Client: The target is a putative acetyltransferase from Corallococcus.

Target sequence: MADRGQDGGGLVGYCCYGPTPMTEHAFDLYWIASAPEVRGQGIGAQLISSMEGDLRRRRARLIRVETSATEAYGPTRGFYASMKYGEEARIRDFYKQGDDLIILTKRL

Starting nanobody, numbered sequentially: QVQLVESGGGLVQPGRSLRLSCAASGYTISYFGSAWYRQAPGKQRELVASIYRYDITFYADSVKGRFTISRDNGKNTVYLQMNSLKPEDTAVYYCNVGQGAYWGQGTQVTVSS

This is the structural model for those sequences.
Amino acid sequence: MADRGQDGGGLVGYCCYGPTPMTEHAFDLYWIASAPEVRGQGIGAQLISSMEGDLRRRRARLIRVETSATEAYGPTRGFYASMKYGEEARIRDFYKQGDDLIILTKRL
Amino acid sequence: QVQLVESGGGLVQPGRSLRLSCAASGYTISYFGSAWYRQAPGKQRELVASIYRYDITFYADSVKGRFTISRDNGKNTVYLQMNSLKPEDTAVYYCNVGQGAYWGQGTQVTVSS
Repeated sequence: MADRGQDGGGLVGYCCYGPTPMTEHAFDLYWIASAPEVRGQGIGAQLISSMEGDLRRRRARLIRVETSATEAYGPTRGFYASMKYGEEARIRDFYKQGDDLIILTKRL
Repeated sequence: QVQLVESGGGLVQPGRSLRLSCAASGYTISYFGSAWYRQAPGKQRELVASIYRYDITFYADSVKGRFTISRDNGKNTVYLQMNSLKPEDTAVYYCNVGQGAYWGQGTQVTVSS
């Protein structure tokens, strides 16, 4: 099941998250995006902060994000690092040779 | 580098169907998620549908039951099947991947009697 963050239903950006299957207190962040017209206005940070506030109220303990180690995903990794998400695990060559799965987490 | 090309838009009458395609290069869509957004004249861009790993999907309330998002990982392409189209569905439709990092140029859908 996936939940939409507060701005996920708005006109400027969306954040979709939901419970991690088979856990009691973990949530996946599935999707965060803002329209190009509003890039650079801190919308991504606002969406993450709103999601984290909601998840704290719901007694979540762990937020989990999957991403790739390749250059195509570099901007995404940089954004999560700026929001204090850290690398929890890496599986080398998971997607293909030279393309690792990176699991980022933040504990609440 | 990463390129997204939307296609399949057009002018159709209310009640008809269209299927949008978004072909990706430089990005593997099967890894995580893809989404369709739309922007009507004078409005901000809004999420229409998204698909994530394990085929977890989300739809805006205005399109539930009428639109279906899917993907073909072998063709590195994401689709939006739009049935029972209404005039209020008129917009430029955009493909988005990389959790907002990469956007296509858009394809126009116009629903008019």

Consultant: All structures and binding effects here are computed predictions that still await experimental testing.

Client: The first trial makes the CDR1 replacements Y27W and F32R. What do they do?

Consultant: Tyr27 hydrogen-bonds to target Tyr73, while Phe32 lies against target Glu66, Thr67, Ser68, Tyr73 and Tyr95. The pair ranks higher and becomes the best design so far. Trp27 rests on Tyr73, and Arg32 keeps the Tyr95 contact while forming a salt bridge with target Asp99. That charge pairing may help, though neither replacement is isolated.

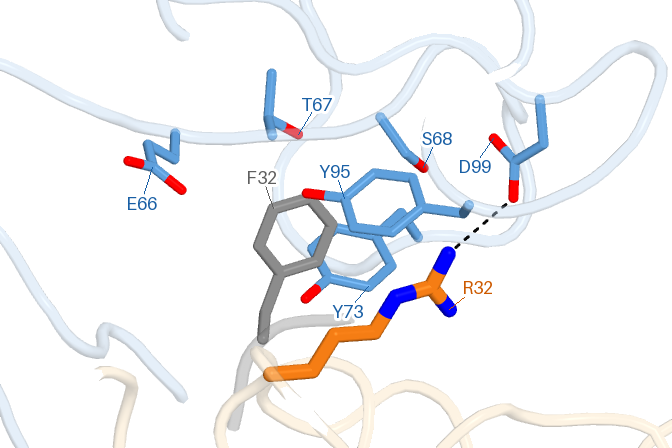
F32R near target Tyr73, Tyr95 and Asp99, with the old side chain gray, the new one orange and target residues blue. Only one of the repeated predictions is pictured each time, with dashes for its possible hydrogen bonds; some don't hold up in repeat predictions, and the text doesn't count them.

Client: What about adding Y31R?

Consultant: Tyr31 has no stable contact at this stage. The replacement is superior by the score and is carried forward. Arg31 lies against target Phe94 and pairs with target Glu66, which apparently outweighs having the positive target Arg64 nearby.

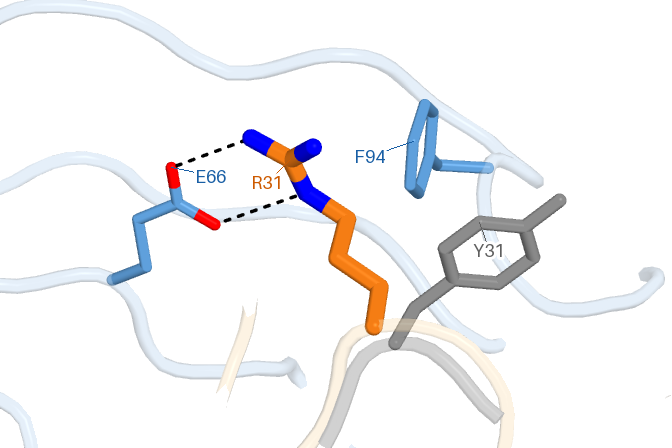
Y31R with target Glu66 and Phe94.

Client: And W27P, F58I and N96H together?

Consultant: Trp27 now only grazes target Glu71, Phe58 in CDR2 has no lasting partner, and Asn96 in CDR3 touches target Trp31. This set ranks lower and is dropped. Ile58 reaches target Cys16 and His96 stays on Trp31, but Pro27 holds nothing. Proline might constrain CDR1 awkwardly, though the contacts single out no cause.

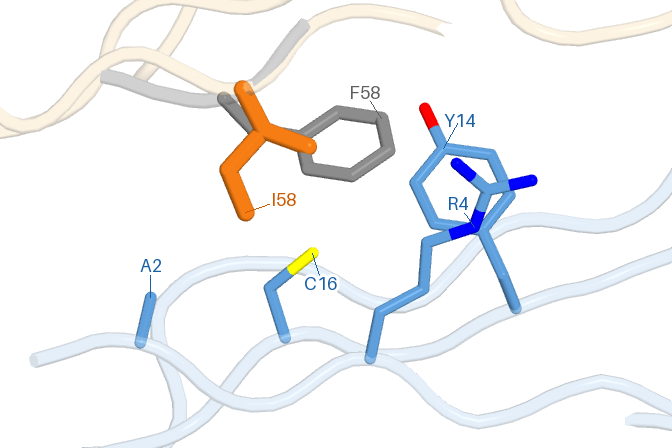
F58I with target Tyr14 and Cys16.

Client: How do N96D and G98A fare in CDR3?

Consultant: Asn96 sits against target Trp31, and Gly98 skims that residue and target Tyr73. The ranking is about the same, so neither is kept. Asp96 preserves the Trp31 contact, and the methyl of Ala98 meets Tyr73, perhaps too small an addition to matter.

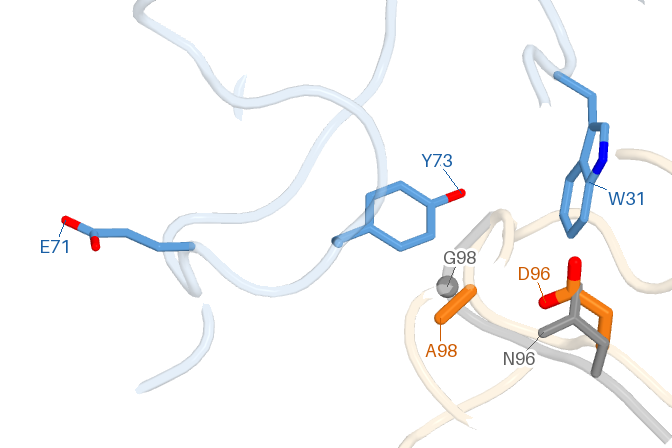
G98A and N96D with target Trp31 and Tyr73.

Client: What happens with R32N, G33R and Y54W?

Consultant: Arg32 engages target Ser68, Tyr95 and Asp99, and Gly33 brushes target Trp31. Tyr54, in CDR2, lies against target Pro21, Asp28 and Tyr30 and hydrogen-bonds to target Arg64. The variant is far inferior by the score, and its placement on the target becomes unreliable. Losing a salt bridge and crowding the interface with larger side chains could both contribute.

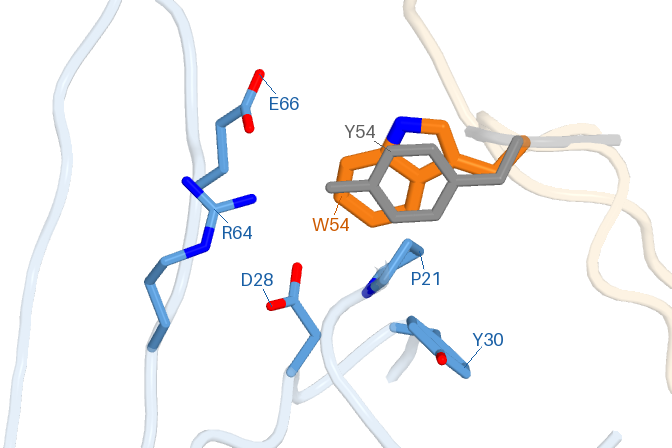
Y54W with target Pro21, Asp28, Tyr30 and Arg64.

Client: And G98A by itself?

Consultant: Gly98 has only glancing contact with target Trp31 and Tyr73. The result is level with the best design so far, which stays. Ala98 again meets Tyr73, so the methyl seems to fit without much benefit.

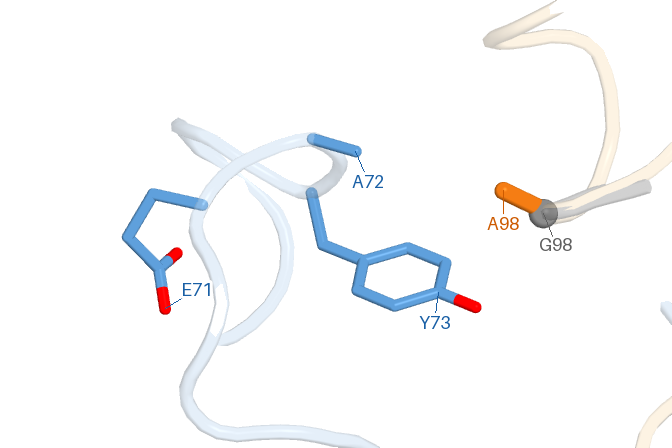
G98A with target Glu71, Ala72 and Tyr73.

Client: What of R53N, Y54I and F58E, all in CDR2?

Consultant: Arg53 forms salt bridges with target Asp28 and Glu66, touches target Tyr30 and hydrogen-bonds to the target's Leu29 backbone. Tyr54 occupies the neighboring patch, and Phe58 is unengaged. This trial ranks far lower. The binder shifts, leaving Asn53 a hydrogen bond to Glu66, Ile54 touching only Tyr30, and Glu58 against target Cys16. Binder Arg31 also loses Glu66, so weakened charge pairing is a likely factor.

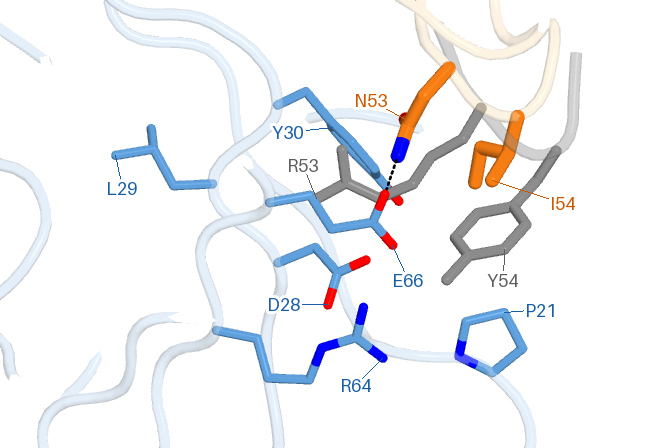
R53N and Y54I with target Asp28, Tyr30, Arg64 and Glu66.

Client: Suppose we combine R31L, R32F and Y54H.

Consultant: Arg31 and Arg32 pair with target Glu66 and Asp99 respectively, and Tyr54 bonds to target Arg64. The combination is far inferior by the score, with no dependable bound arrangement predicted. Leucine and phenylalanine cannot form salt bridges, and histidine lacks tyrosine's reach, so any of these could matter.

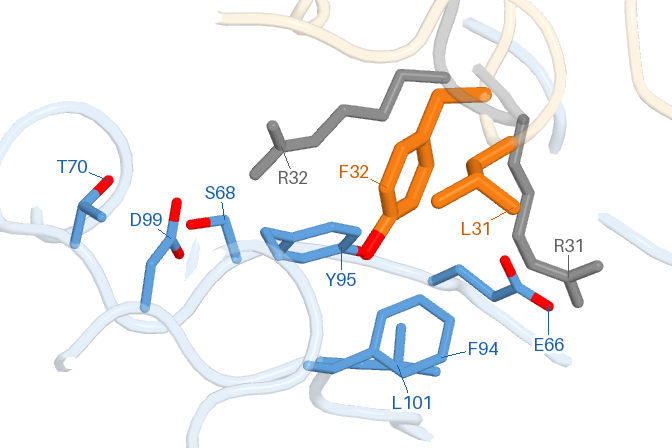
R32F and R31L with target Glu66, Phe94, Tyr95 and Asp99.

Client: How about R31I, Y54R and Q99P?

Consultant: Arg31 holds target Glu66 and Phe94, and Tyr54 bonds to target Arg64. Gln99, in CDR3, touches target Trp31 and hydrogen-bonds to the target's Ile32 backbone. The design ranks much lower. In a shifted pose, Ile31 meets target Tyr95, Arg54 faces the like-charged Arg64, and Pro99 makes only faint contacts. Repulsion and lost polar bonds probably compound each other.

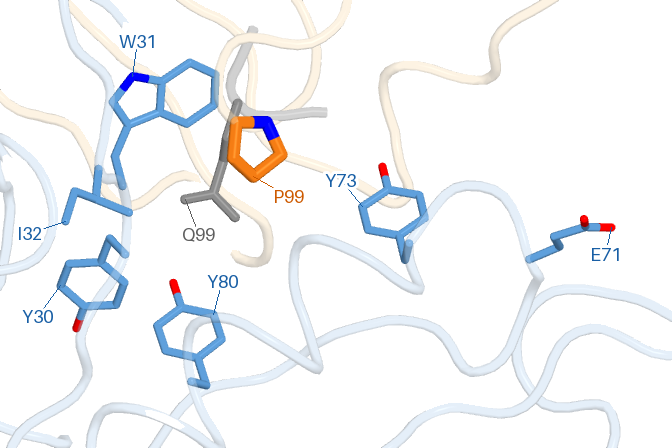
Q99P with target Trp31, Ile32 and Tyr73.

Client: What does R32K do alone?

Consultant: Arg32 rests on target Tyr95, pairs with target Asp99 and hydrogen-bonds to target Ser68. Lysine is far inferior by the score. It retains Tyr95 and the salt bridge but loses Ser68, and binder Gly26 loses its backbone hydrogen bond to target Lys96. These changes hardly explain so large a drop, but arginine's flat, multi-donor tip seems to offer more than charge.

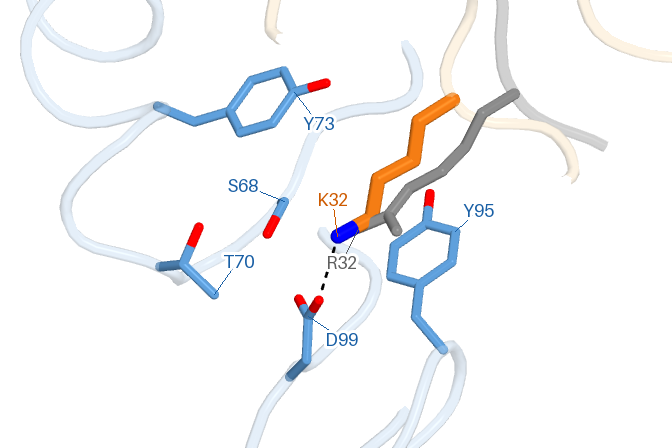
R32K with target Ser68, Tyr95 and Asp99.

Client: And N96D with A101I?

Consultant: Asn96 contacts target Trp31, while Ala101 in CDR3 just brushes target Ala72. The ranking is essentially unchanged, and the pair is set aside. Asp96 keeps Trp31 and Ile101 reaches target Tyr73, but binder Gln99 loses its bond to the target's Ile32 backbone, possibly cancelling the gain.

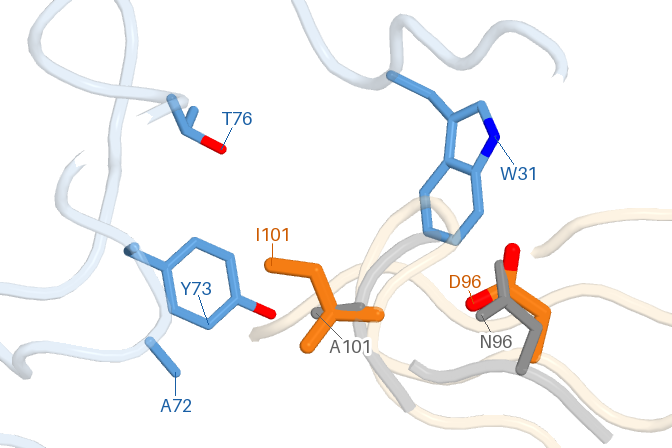
A101I and N96D with target Trp31, Ala72 and Tyr73.

Client: What comes of S30R, R53G and Q99N?

Consultant: Ser30 grazes target Tyr95, Arg53 bridges target Asp28 and Glu66, and Gln99 bonds to the target's Ile32 backbone. Together the replacements rank lower. Arg30 still only grazes Tyr95, Gly53 loses its hold, and the shorter Asn99 touches target Trp31 and Ile32 without the hydrogen bond. The missing salt bridges are a plausible cause.

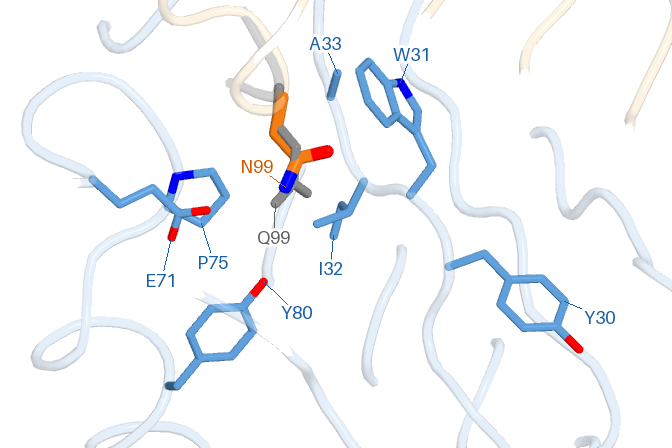
Q99N with target Tyr30, Trp31 and Ile32.

Client: How does the trial with F58K, G98A and Y102A go?

Consultant: Phe58 has no consistent contact, Gly98 skims target Trp31 and Tyr73, and Tyr102 in CDR3 skims target Ala72. This set is superior by the score and becomes the best design so far. Lys58 lies against target Cys16, Ala98 and binder Val2 meet Tyr73, and Ala102 is free. Closer packing may help, but G98A alone is neutral, suggesting that the other replacements or the combination matter.

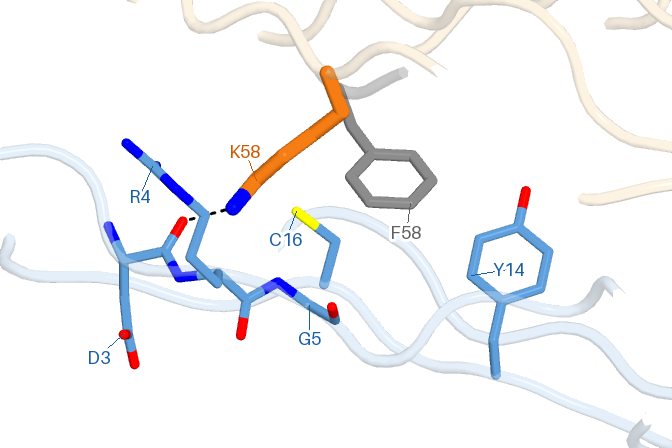
F58K with target Asp3, Tyr14 and Cys16.

Client: On that background, what about N96D, A101I and A102Y?

Consultant: Asn96 touches target Trp31, Ala101 now touches target Tyr73, and Ala102 has no steady partner. The variant ranks higher, and all its replacements are carried forward. Asp96 stays on Trp31, Ile101 spans target Ala72 and Tyr73, and the restored Tyr102 grazes Ala72. Binder Gly26 also bonds to target Lys96. Since N96D with A101I is neutral earlier, any benefit from their packing seems to depend on context.

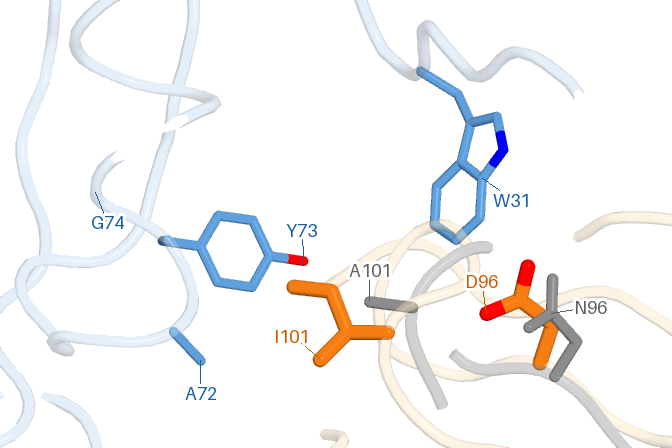
A101I and N96D with target Trp31, Ala72 and Tyr73.

Client: What is the effect of G33Y, R53H and Y54R?

Consultant: Gly33 brushes target Trp31, Arg53 pairs with target Asp28 and Glu66, and Tyr54 now hydrogen-bonds to both Asp28 and target Arg64. By the score, this design is greatly inferior. Tyr33 settles against Trp31, but His53 only skims the acids and Arg54 only skims target Pro21. The added ring apparently cannot compensate for the lost CDR2 network.

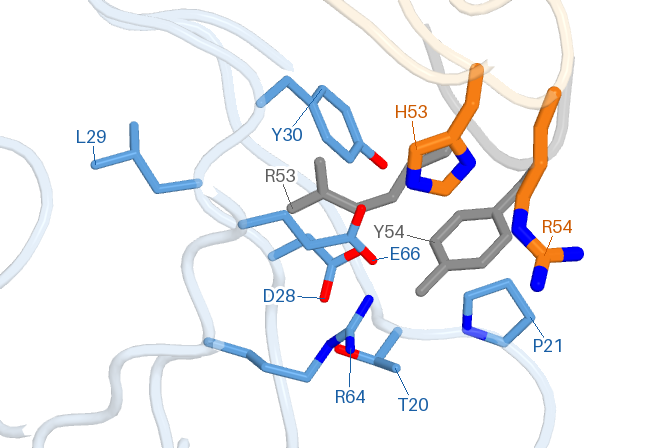
R53H and Y54R with target Pro21, Asp28, Arg64 and Glu66.

Client: And G26N, R32E and Y54S?

Consultant: The Gly26 backbone in CDR1 bonds to target Lys96, Arg32 holds target Tyr95 and Asp99, and Tyr54 bonds to target Asp28 and Arg64. The outcome ranks far lower. The binder moves, Asn26 and Ser54 lose contact, and Glu32 lies on target Tyr73 while binder Arg31 takes over Asp99. Repulsion between Glu32 and Asp99 may contribute.

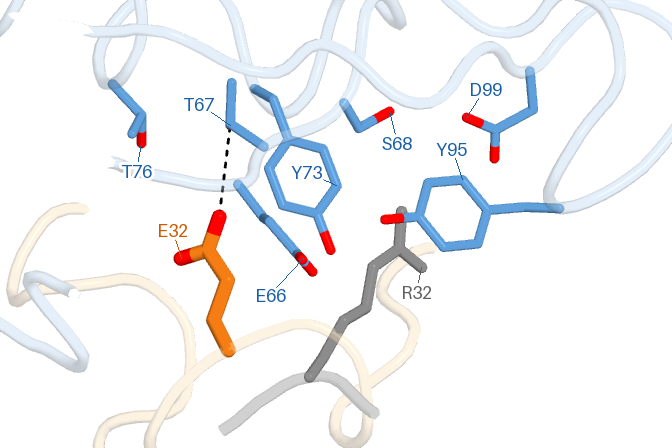
R32E with target Tyr73, Tyr95 and Asp99.

Client: What about R53N on its own?

Consultant: Arg53 ties together target Asp28, Leu29, Tyr30 and Glu66. Asparagine is inferior by the score. It keeps only a hydrogen bond to Asp28, suggesting that this site needs length and positive charge to engage both acids.

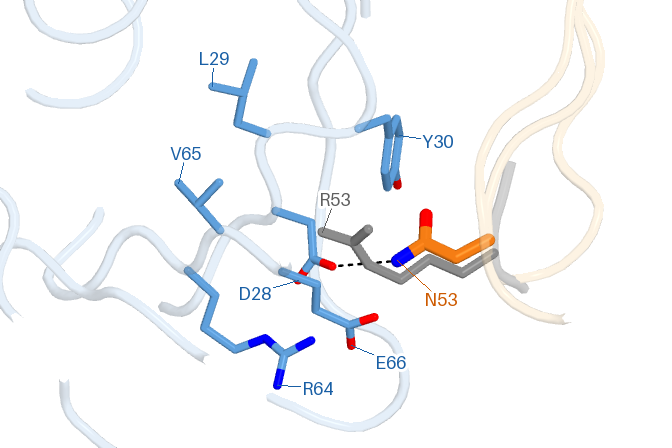
R53N with target Asp28, Leu29, Tyr30 and Glu66.

Client: How do S30H and Y54L compare?

Consultant: Ser30 now rests on target Tyr95, and Tyr54 covers target Pro21, Asp28 and Tyr30 while bonding to Asp28 and target Arg64. The pair ranks much lower. His30 only grazes Tyr95, Leu54 has no stable contact, and binder Arg53 loses the target's Leu29 backbone. Hydrophobic bulk seems a poor substitute for tyrosine's ring and hydroxyl, though His30 may share the blame.

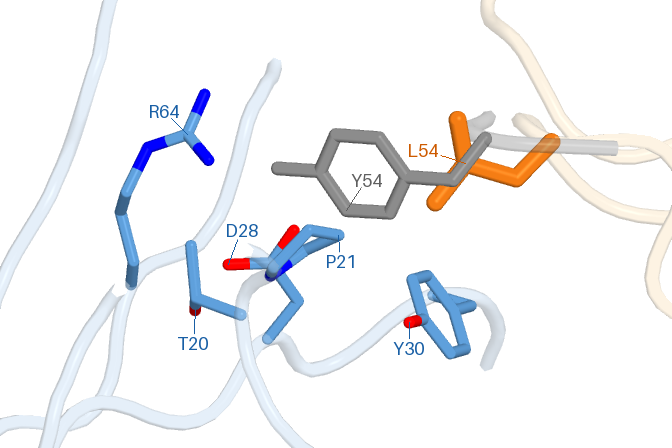
Y54L with target Pro21, Asp28, Tyr30 and Arg64.

Client: And G33S?

Consultant: Gly33 lightly touches target Trp31. Serine ranks lower, although it lies against Trp31 and hydrogen-bonds to the target's Tyr30 backbone. Binder Ser30 loses target Tyr95, and framework Tyr37 switches its hydrogen bond from target Tyr14 to Trp31. Even a small side chain may unsettle the fit, but the contacts give no clear explanation.

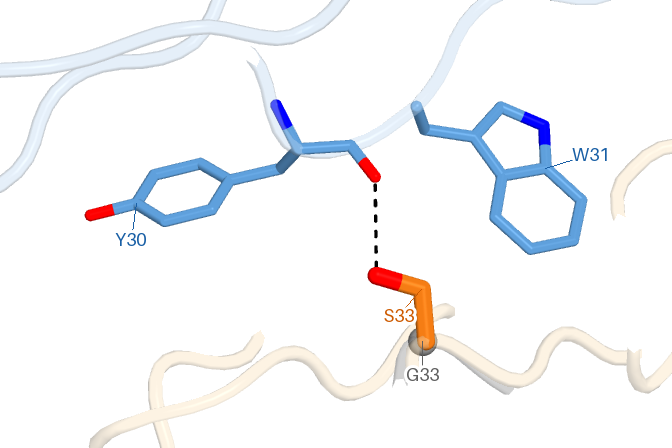
G33S with target Tyr30 and Trp31.

Client: Which design is best overall, and what does this target want?

Consultant: The best carries Y27W, Y31R, F32R, F58K, N96D, G98A and A101I. It ranks far higher than the start, with a confidently predicted interface.

Final sequence: QVQLVESGGGLVQPGRSLRLSCAASGWTISRRGSAWYRQAPGKQRELVASIYRYDITKYADSVKGRFTISRDNGKNTVYLQMNSLKPEDTAVYYCDVAQGIYWGQGTQVTVSS

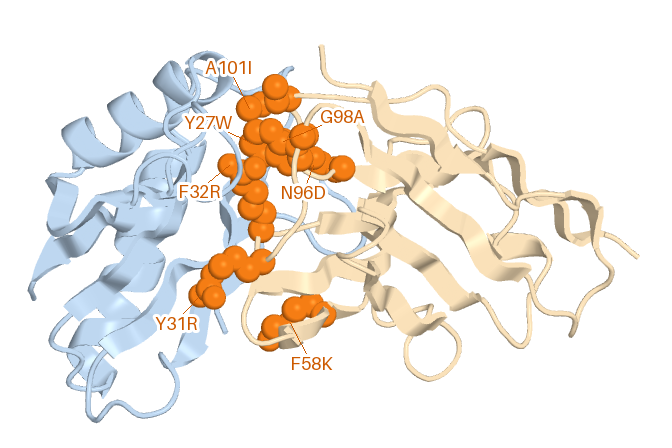
The final complex, with the target pale blue, the binder pale orange and side chains that differ from the start as orange spheres.

The predictions favor arginine at binder positions 31, 32 and 53, facing target Glu66, Asp99 and the Asp28–Glu66 pair respectively. Single replacements support each. They also favor Tyr54, with its ring against target Pro21 and Tyr30 and its hydroxyl available to Asp28 and Arg64. Every trial replacing it ranks far lower, though it is never changed alone.

Around this core, binder Trp27, Ala98 and Ile101 supply nonpolar contact with target Tyr73, Tyr52, Asp96 and Gln99 meet target Trp31, and Lys58 meets target Cys16. Their individual value is less certain.

The predictions argue against stripping charge from those arginines, substituting lysine at binder position 32, trading away Tyr54, or adding a side chain at Gly33.